Nanobody design against a Listeria MucBP domain-containing protein

The target is a MucBP domain-containing protein from Listeria monocytogenes, possibly a single domain of it: TSAKSLSGWTVKTTPNNATGVFTNSKQTVTYVYEKADGAPVTVKYVDADGNELATSDTLNGKIDAPYQTSAKSLSGWTVKTTPNNATGVFTNSTQTVTYVY

The starting nanobody, numbered sequentially along the chain like the target: QVKLEESGGGLVQAGGSLRLSCAASERLSSNNAVAWFRQAPGAEREFVAVIFWNTGLTYYADSVKGRFTISRDNAKVTVYLQMNNLKREDTAVYFCAVLVNNGSLGKSETYDYWGQGTQVTVSS

Backbone model:
């Protein structure tokens, strides 16, 4: 047998009887799962024209784990737009959090 | 620098309750997250719970959901962990941590400031 694919999960433990021959006794094959790594979250800091004002950050975590972002303090600039995804959870899709100054 | 001081640990029987406190030395900003981690002997630090200072939103590890509650007191600049229905596997040193920057809140290496830890021991 083999592990069944579960969205957002990955196999943690493969049983030692995943393959074998049939016997006269009942056999049970058990797979243990854990959360999979999520896609990255990128944090960008840009001006109104999209020009980079500070180096982007990349966050990584397990699916459904929480993340936090915040604006950077940039001399001569103030935050114009705070993104609605400034906090959230990692998913199987990439996410971009953009602070516009 | 934020200095963190945990208290409230101790010995408790299984099924019992404890409330941990984490006092911060200075006011926390809207961008801070405060978390509890725990470390059993011979294990890596494990995420327990986090609270976003600004919104009060909380997030819990699956192993403690429904039993532990994280909360905050803005005036005292203090975060609490109410631990109910304690089990032997909850035995660990509990650490308070603060994140002031971007980060994945479930990862211990993300956090900027840490307390010294407080021992919780659950007896059968």
């Amino acid at each position: 047998t083999s592990a069944k694919s579960l969205s957002g999960w990955t196999v943690k433990t493969t049983p030692n009887n995943a393959t074998g021959v049939f016997t006269n006794s009942k056999q049970t094959v058990t797979y243990v799962y854990e959360k999979a790594d999520g896609a990255p979250v990128t944090v960008k800091y840009v001006d109104a024209d999209g020009n980079e004002l500070a180096t982007s950050d990349t966050l990584n975590g397990k699916i459904d784990a929480p993340y936090q972002t915040s604006a950077k303090s940039l001399s001569g600039w103030t935050v114009k737009t705070t993104p609605n995804n400034a906090t959230g959870v990692f998913t199987n899709s990439t996410q971009t959090v953009t602070y516009v100054y | 620098q934020v200095k963190l001081e945990e208290s409230g640990g101790g010995l408790v029987q299984a099924g019992g309750s404890l409330r941990l406190s984490c006092a911060a030395s200075e006011r926390l900003s809207s961008n801070n997250a405060v978390a509890w981690f725990r470390q059993a002997p011979g294990a890596e630090r494990e995420f327990v719970a986090v609270i976003f200072w600004n919104t009060g939103l909380t997030y819990y590890a699956d192993s403690v959901k429904g039993r532990f509650t994280i909360s905050r007191d803005n005036a005292k600049v203090t975060v609490y962990l109410q631990m109910n229905n304690l089990k032997r596997e909850d035995t660990a040193v509990y650490f308070c941590a603060v994140l002031v920057n971007n980060g994945s809140l479930g990862k211990s290496e993300t956090y900027d400031y840490w307390g010294q830890g407080t021992q919780v021991t659950v007896s059968s």

All structures and effects on binding here come from computational prediction, not from laboratory tests.

The first design is A33R + Y59F + L99Q + N101M, spread over all three CDRs. The starting nanobody has no reliable pose, so the old residues have no known partners. Predicted affinity falls relative to the start. The variant also lacks a reliable pose, so contacts cannot explain the drop.

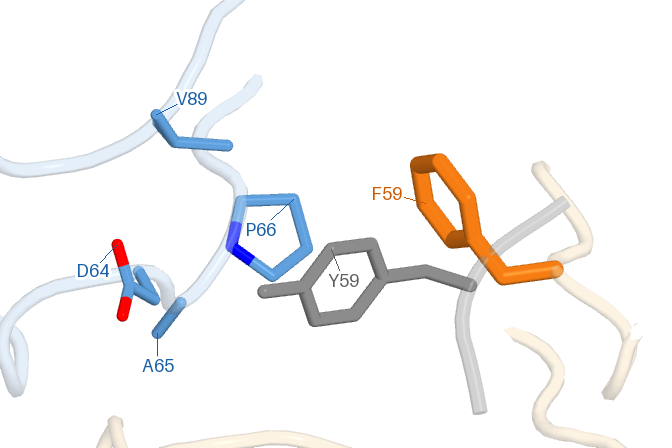
Y59F near target Pro66 and Val89, with the old side chain gray, the new one orange and target residues blue. Each close-up shows one of several predicted models, with close polar atoms joined by dashes; the discussion ignores those that don't recur across predictions.

G106D replaces a CDR3 glycine, again in the unplaced starting nanobody. Predicted binding is better than that of the start, and the edit is kept. The nanobody now takes a defined pose, with Asp106 against target Ala65. Aspartate is less flexible than glycine and may help set the loop's shape.

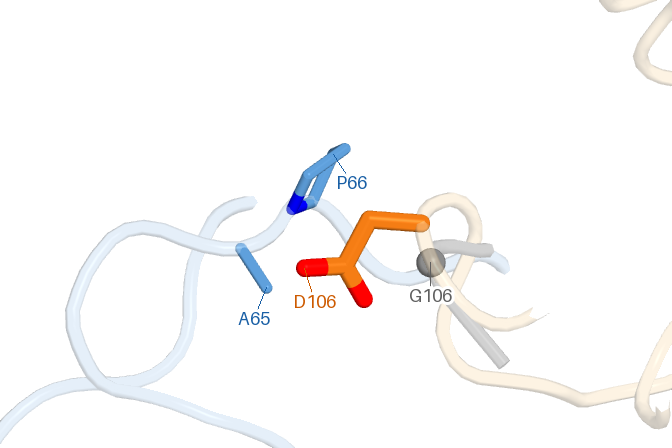
G106D beside target Ala65 and Pro66.

Y59F + S104F changes CDR2 Tyr59, which rests on target Pro66 and Val89, and CDR3 Ser104, which lies against target Phe90. The computed result is much weaker binding. No dependable pose remains. Phenylalanine may be too bulky at 104, though the missing hydroxyl at 59 could also matter.

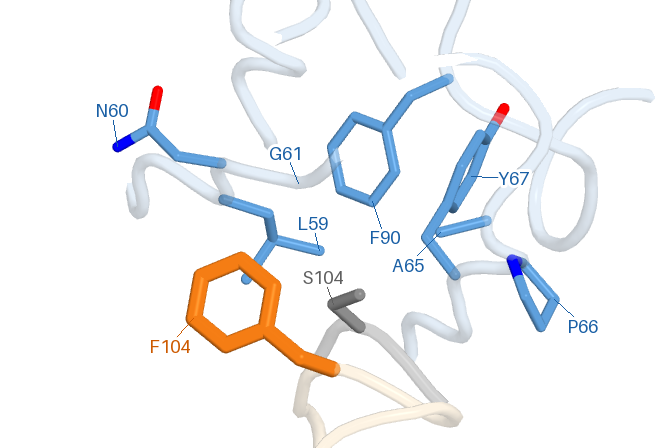
S104F among target residues including Leu59, Tyr67 and Phe90.

N31D alters a CDR1 asparagine whose backbone hydrogen-bonds to target Gln68. Predicted affinity stays about level, and the edit is not kept. Asp31 makes the same bond, as expected of a contact that does not use the side chain.

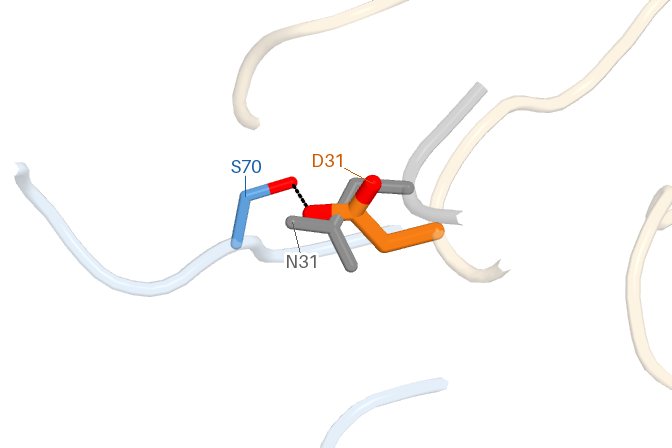
N31D near target Ser70.

N102T replaces a CDR3 asparagine that hydrogen-bonds to target Tyr45, Asp57 and the Ser70 backbone, and touches Leu59 and Thr69. Modelled binding is on par with the best design so far, which stands. Thr102 keeps all but the Tyr45 and Asp57 bonds, suggesting that those are dispensable. Elsewhere, binder Ser104 gains a bond to the target's Asn60 backbone, while binder Ala33 loses its backbone bond to target Gln68.

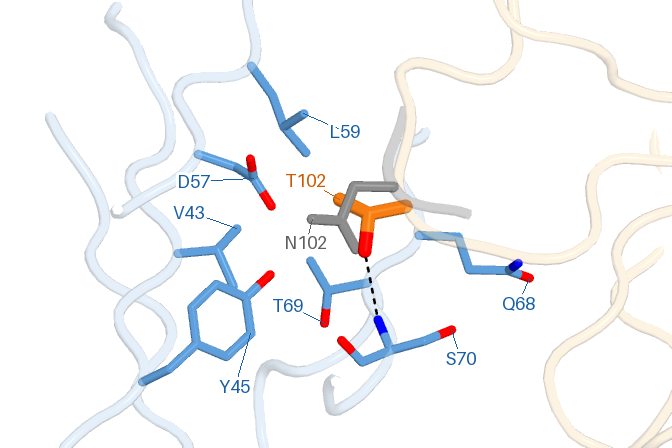
N102T with target Tyr45, Asp57, Leu59, Thr69 and Ser70.

N32Y enlarges a CDR1 residue that only brushes target Gln68. The prediction is tighter binding, and the edit joins G106D. Tyr32 is just as peripheral, and binder Asn31 and Leu99 lose a backbone bond and a packing contact, respectively, with Gln68. The contacts do not explain the gain.

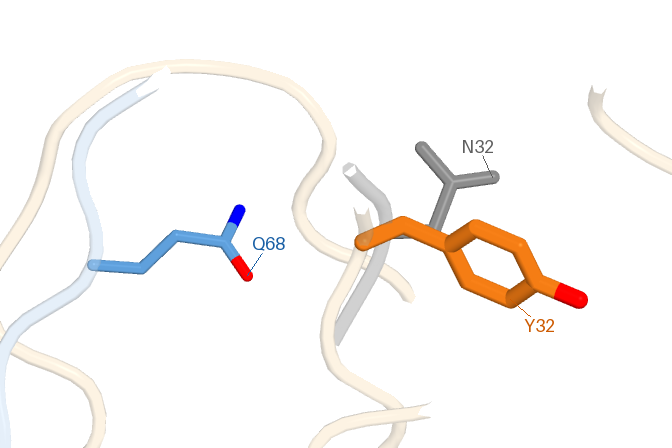
N32Y beside target Gln68.

N31R puts a long, positive side chain where Asn31 now grazes target Gln68, Thr69, Ser70 and Thr87. Predicted affinity falls, and the edit is dropped. The Arg31 backbone bonds to Gln68 and binder Leu99 touches that residue again, but binder Val100 loses its backbone bond to target Ser70. Arginine seems to shift the fit without finding a partner for its side chain.

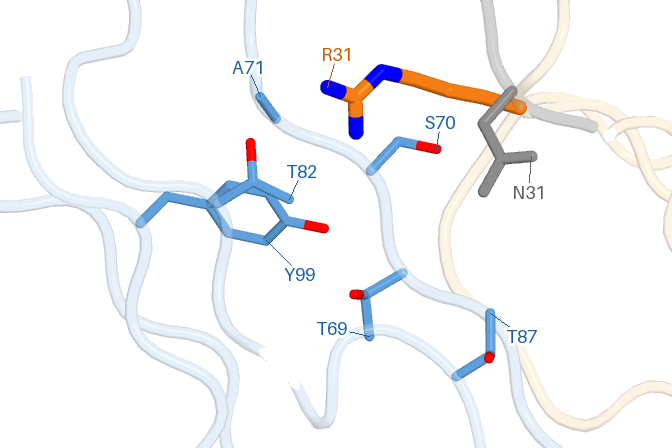
N31R near target Thr69, Ser70, Thr87 and Tyr99.

V100N + L105W changes two CDR3 residues. The Val100 backbone bonds to target Ser70, while Leu105 pairs backbone to backbone with target Pro66 and lies across Pro66, Tyr67 and Gln68. Predicted binding is far worse than that of the best design so far. The pose becomes uncertain. Tryptophan may not fit against this strand, but its effect cannot be separated from that of V100N.

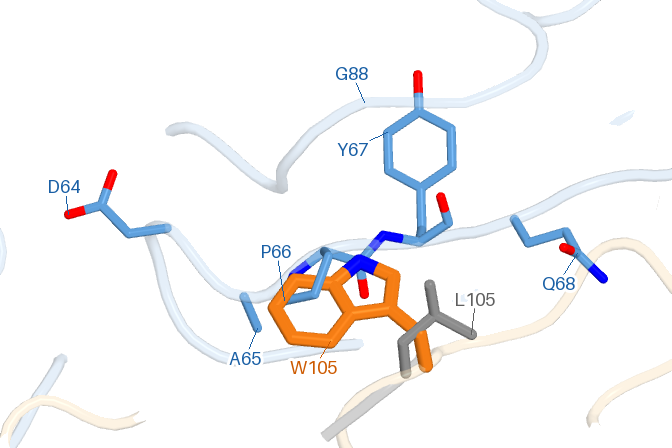
L105W laid onto the earlier design's pose, near target Pro66, Tyr67 and Gln68.

F52V shrinks a CDR2 residue that covers target Tyr67, Gln68 and Thr87. Computed binding is essentially unaltered, and Phe52 stays. Valine reaches only Thr87, while binder Asp106 picks up target Pro66, which may offset the loss.

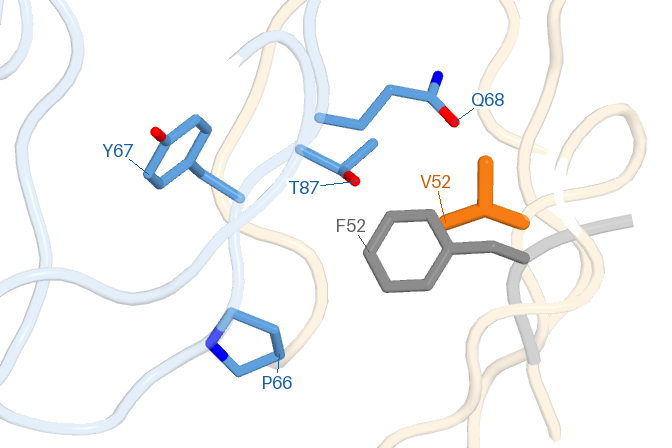
F52V with target Pro66, Tyr67, Gln68 and Thr87.

G103V adds a branched side chain to a CDR3 glycine that forms a main-chain hydrogen bond with the backbone of target Gln68. Predicted affinity falls sharply. The nanobody can no longer be placed with confidence. Glycine probably allows a close approach, or a backbone bend, that valine cannot match.

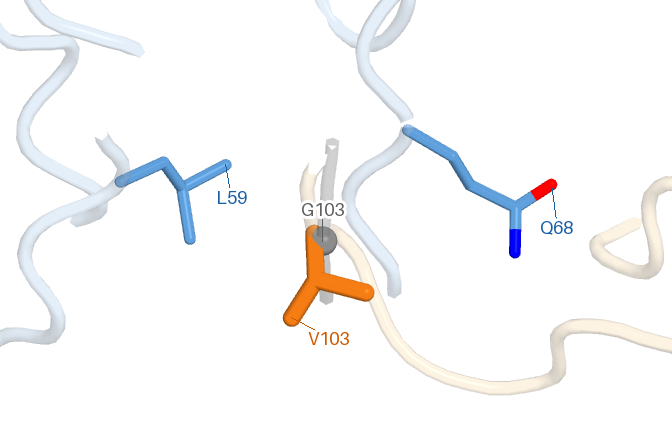
G103V laid onto the earlier design's pose, near target Leu59 and Gln68.

S30G + N31R changes CDR1 Ser30, which has no consistent target contact, and Asn31, which lightly touches target Gln68, Thr69, Ser70 and Thr87. Modelled binding is better than that of the best design so far, and both edits carry forward. Arg31 now rests on Gln68 and hydrogen-bonds to the Thr69 backbone and target Tyr99. Since N31R alone is unfavorable on the same background, Gly30 probably gives the loop the freedom to place the arginine.

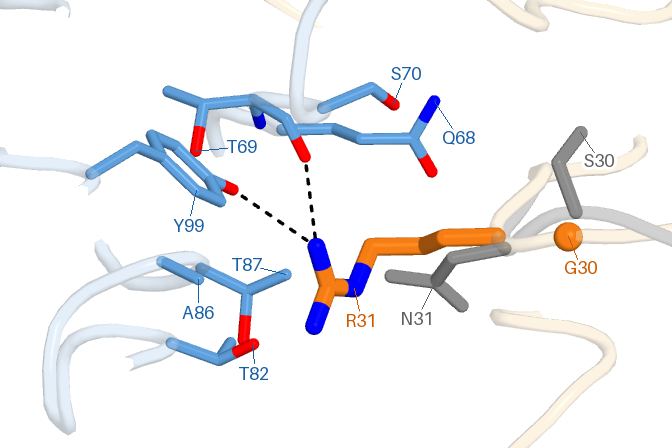
S30G + N31R with target Gln68, Thr69 and Tyr99.

Y59H + G103R + S104D + L105I changes binder Tyr59, on target Pro66 and Val89, and the CDR3 stretch that meets target Pro66, Tyr67, Gln68 and Phe90. The computed outcome is far weaker binding. No trustworthy pose is found. Losing Gly103 may be enough, given G103V, although the other edits could contribute.

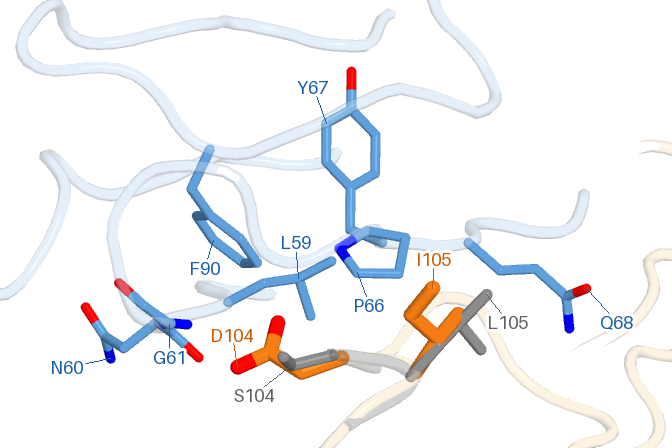
S104D + L105I laid onto the earlier design's pose, near target Pro66, Tyr67, Gln68 and Phe90.

V100T + N101G + N102T + S104A reworks CDR3. The Val100 and Asn101 backbones bond to target Ser70 and Gln68, respectively. Asn102 contacts target Tyr45, Asp57, Leu59, Thr69 and Ser70, and Ser104 touches target Phe90. Predicted affinity rises, and all four edits are kept. The Gly101 backbone bonds to both Gln68 and Ser70, Thr100 keeps its bond, Thr102 again gives up Tyr45 and Asp57, and Ala104 stays on Phe90. Smaller side chains may let the loop settle closer, but no single edit can be credited.

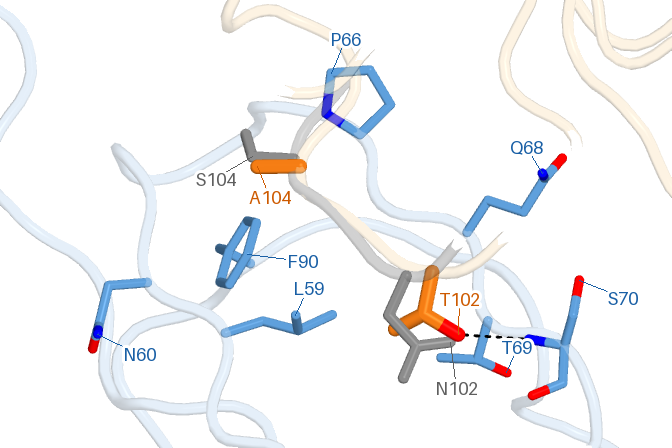
N102T + S104A with target Leu59, Thr69, Ser70 and Phe90.

S29G changes a CDR1 serine with no lasting target contact. Predicted binding is on par with the best design so far, so Ser29 stays. Gly29 makes no steady contact either, and extra flexibility here appears to add nothing.

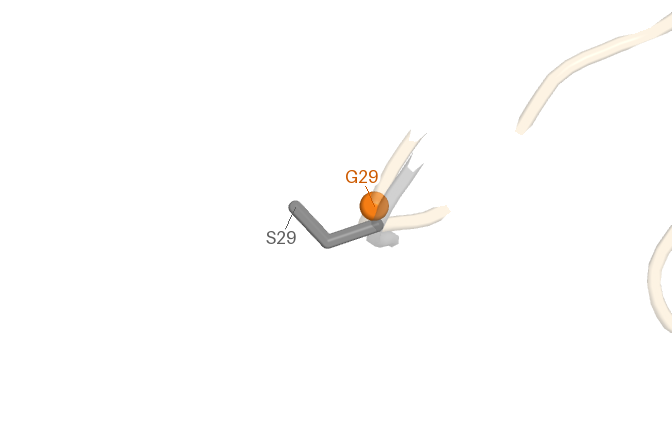
S29G, with no target residue close enough to be drawn.

F52V returns on the updated nanobody, where Phe52 sits against target Tyr67 and Thr87. The computed result is weaker binding, and the edit is dropped. Val52 only skims target Gln68 and Thr87. The same edit is neutral on the earlier background, so the ring's value seems to depend on the surrounding loops.

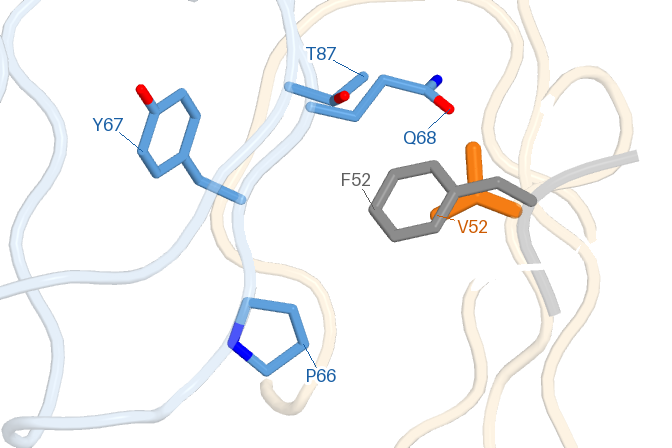
F52V in the updated nanobody, near target Tyr67, Gln68 and Thr87.

A104G + L105V trims CDR3 Ala104, on target Phe90, and Leu105, on target Pro66, Tyr67 and Gln68. Predicted affinity falls steeply, so neither edit is kept. Val105 retains leucine's contacts, including the backbone bond, but Gly104 leaves Phe90 and only brushes Pro66 and Tyr67. Binder Phe52 slides from target Tyr67 to Pro66, and binder Tyr59 trades target Val89 for Asp64 and Ala65. Lost packing and a shifted CDR2 are plausible causes, and either edit could be responsible.

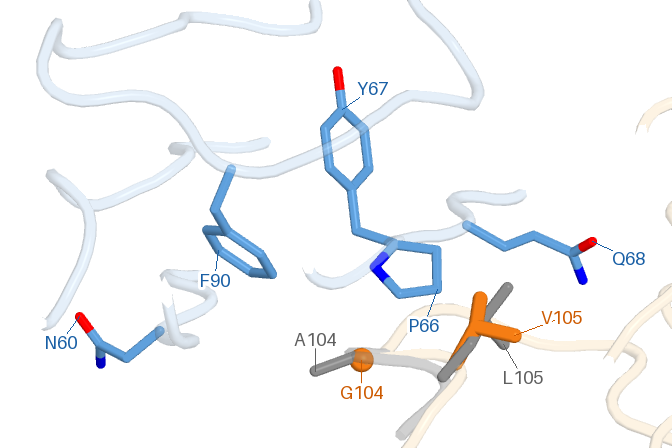
A104G + L105V with target Pro66, Tyr67, Gln68 and Phe90.

The overall best design carries S30G + N31R + N32Y + V100T + N101G + N102T + S104A + G106D. It is predicted to bind far better than the start, with moderate confidence in the modelled interface. Its sequence: QVKLEESGGGLVQAGGSLRLSCAASERLSGRYAVAWFRQAPGAEREFVAVIFWNTGLTYYADSVKGRFTISRDNAKVTVYLQMNNLKREDTAVYFCAVLTGTGALDKSETYDYWGQGTQVTVSS

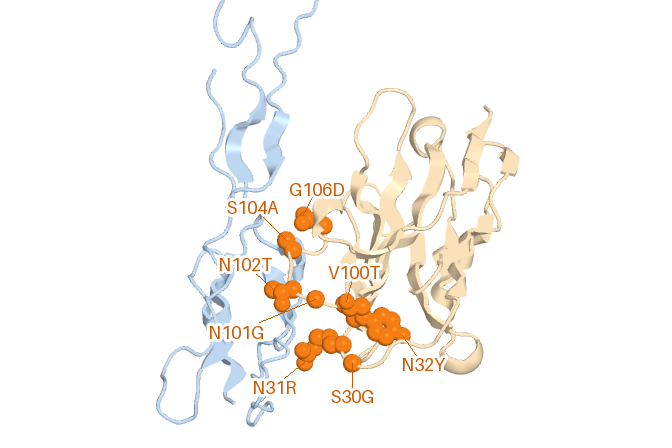
The whole final complex, with the target pale blue, the nanobody pale orange and side chains that differ from the start as orange spheres.

The predictions favor a binder that lays CDR3 along the target from Pro66 to Ser70, held largely by backbone hydrogen bonds. Target Gln68 is the hub, bonding to the main chain of binder Ala33, Leu99, Gly101 and Gly103. Binder Thr100, Gly101 and Thr102 bond to target Ser70, and binder Lys107 to the target's Asn60 backbone. The preferred CDR3 has small residues at 100 to 102, glycine at 103, alanine or serine at 104 against target Phe90, leucine at 105 across the strand, and aspartate at 106.

Around this core, the predictions favor aromatic side chains at binder positions 52 and 59, over target Tyr67 and Thr87 and over Pro66 and Val89, respectively. In CDR1 they favor Tyr32, and Arg31 reaching target Thr69 and Tyr99 when Gly30 accompanies it. The clearest things to avoid are replacing Gly103 and adding Arg31 alone. Bulk, charge or glycine at 104 and replacements for Leu105 or Tyr59 also look risky, though these appear only in combination with other edits.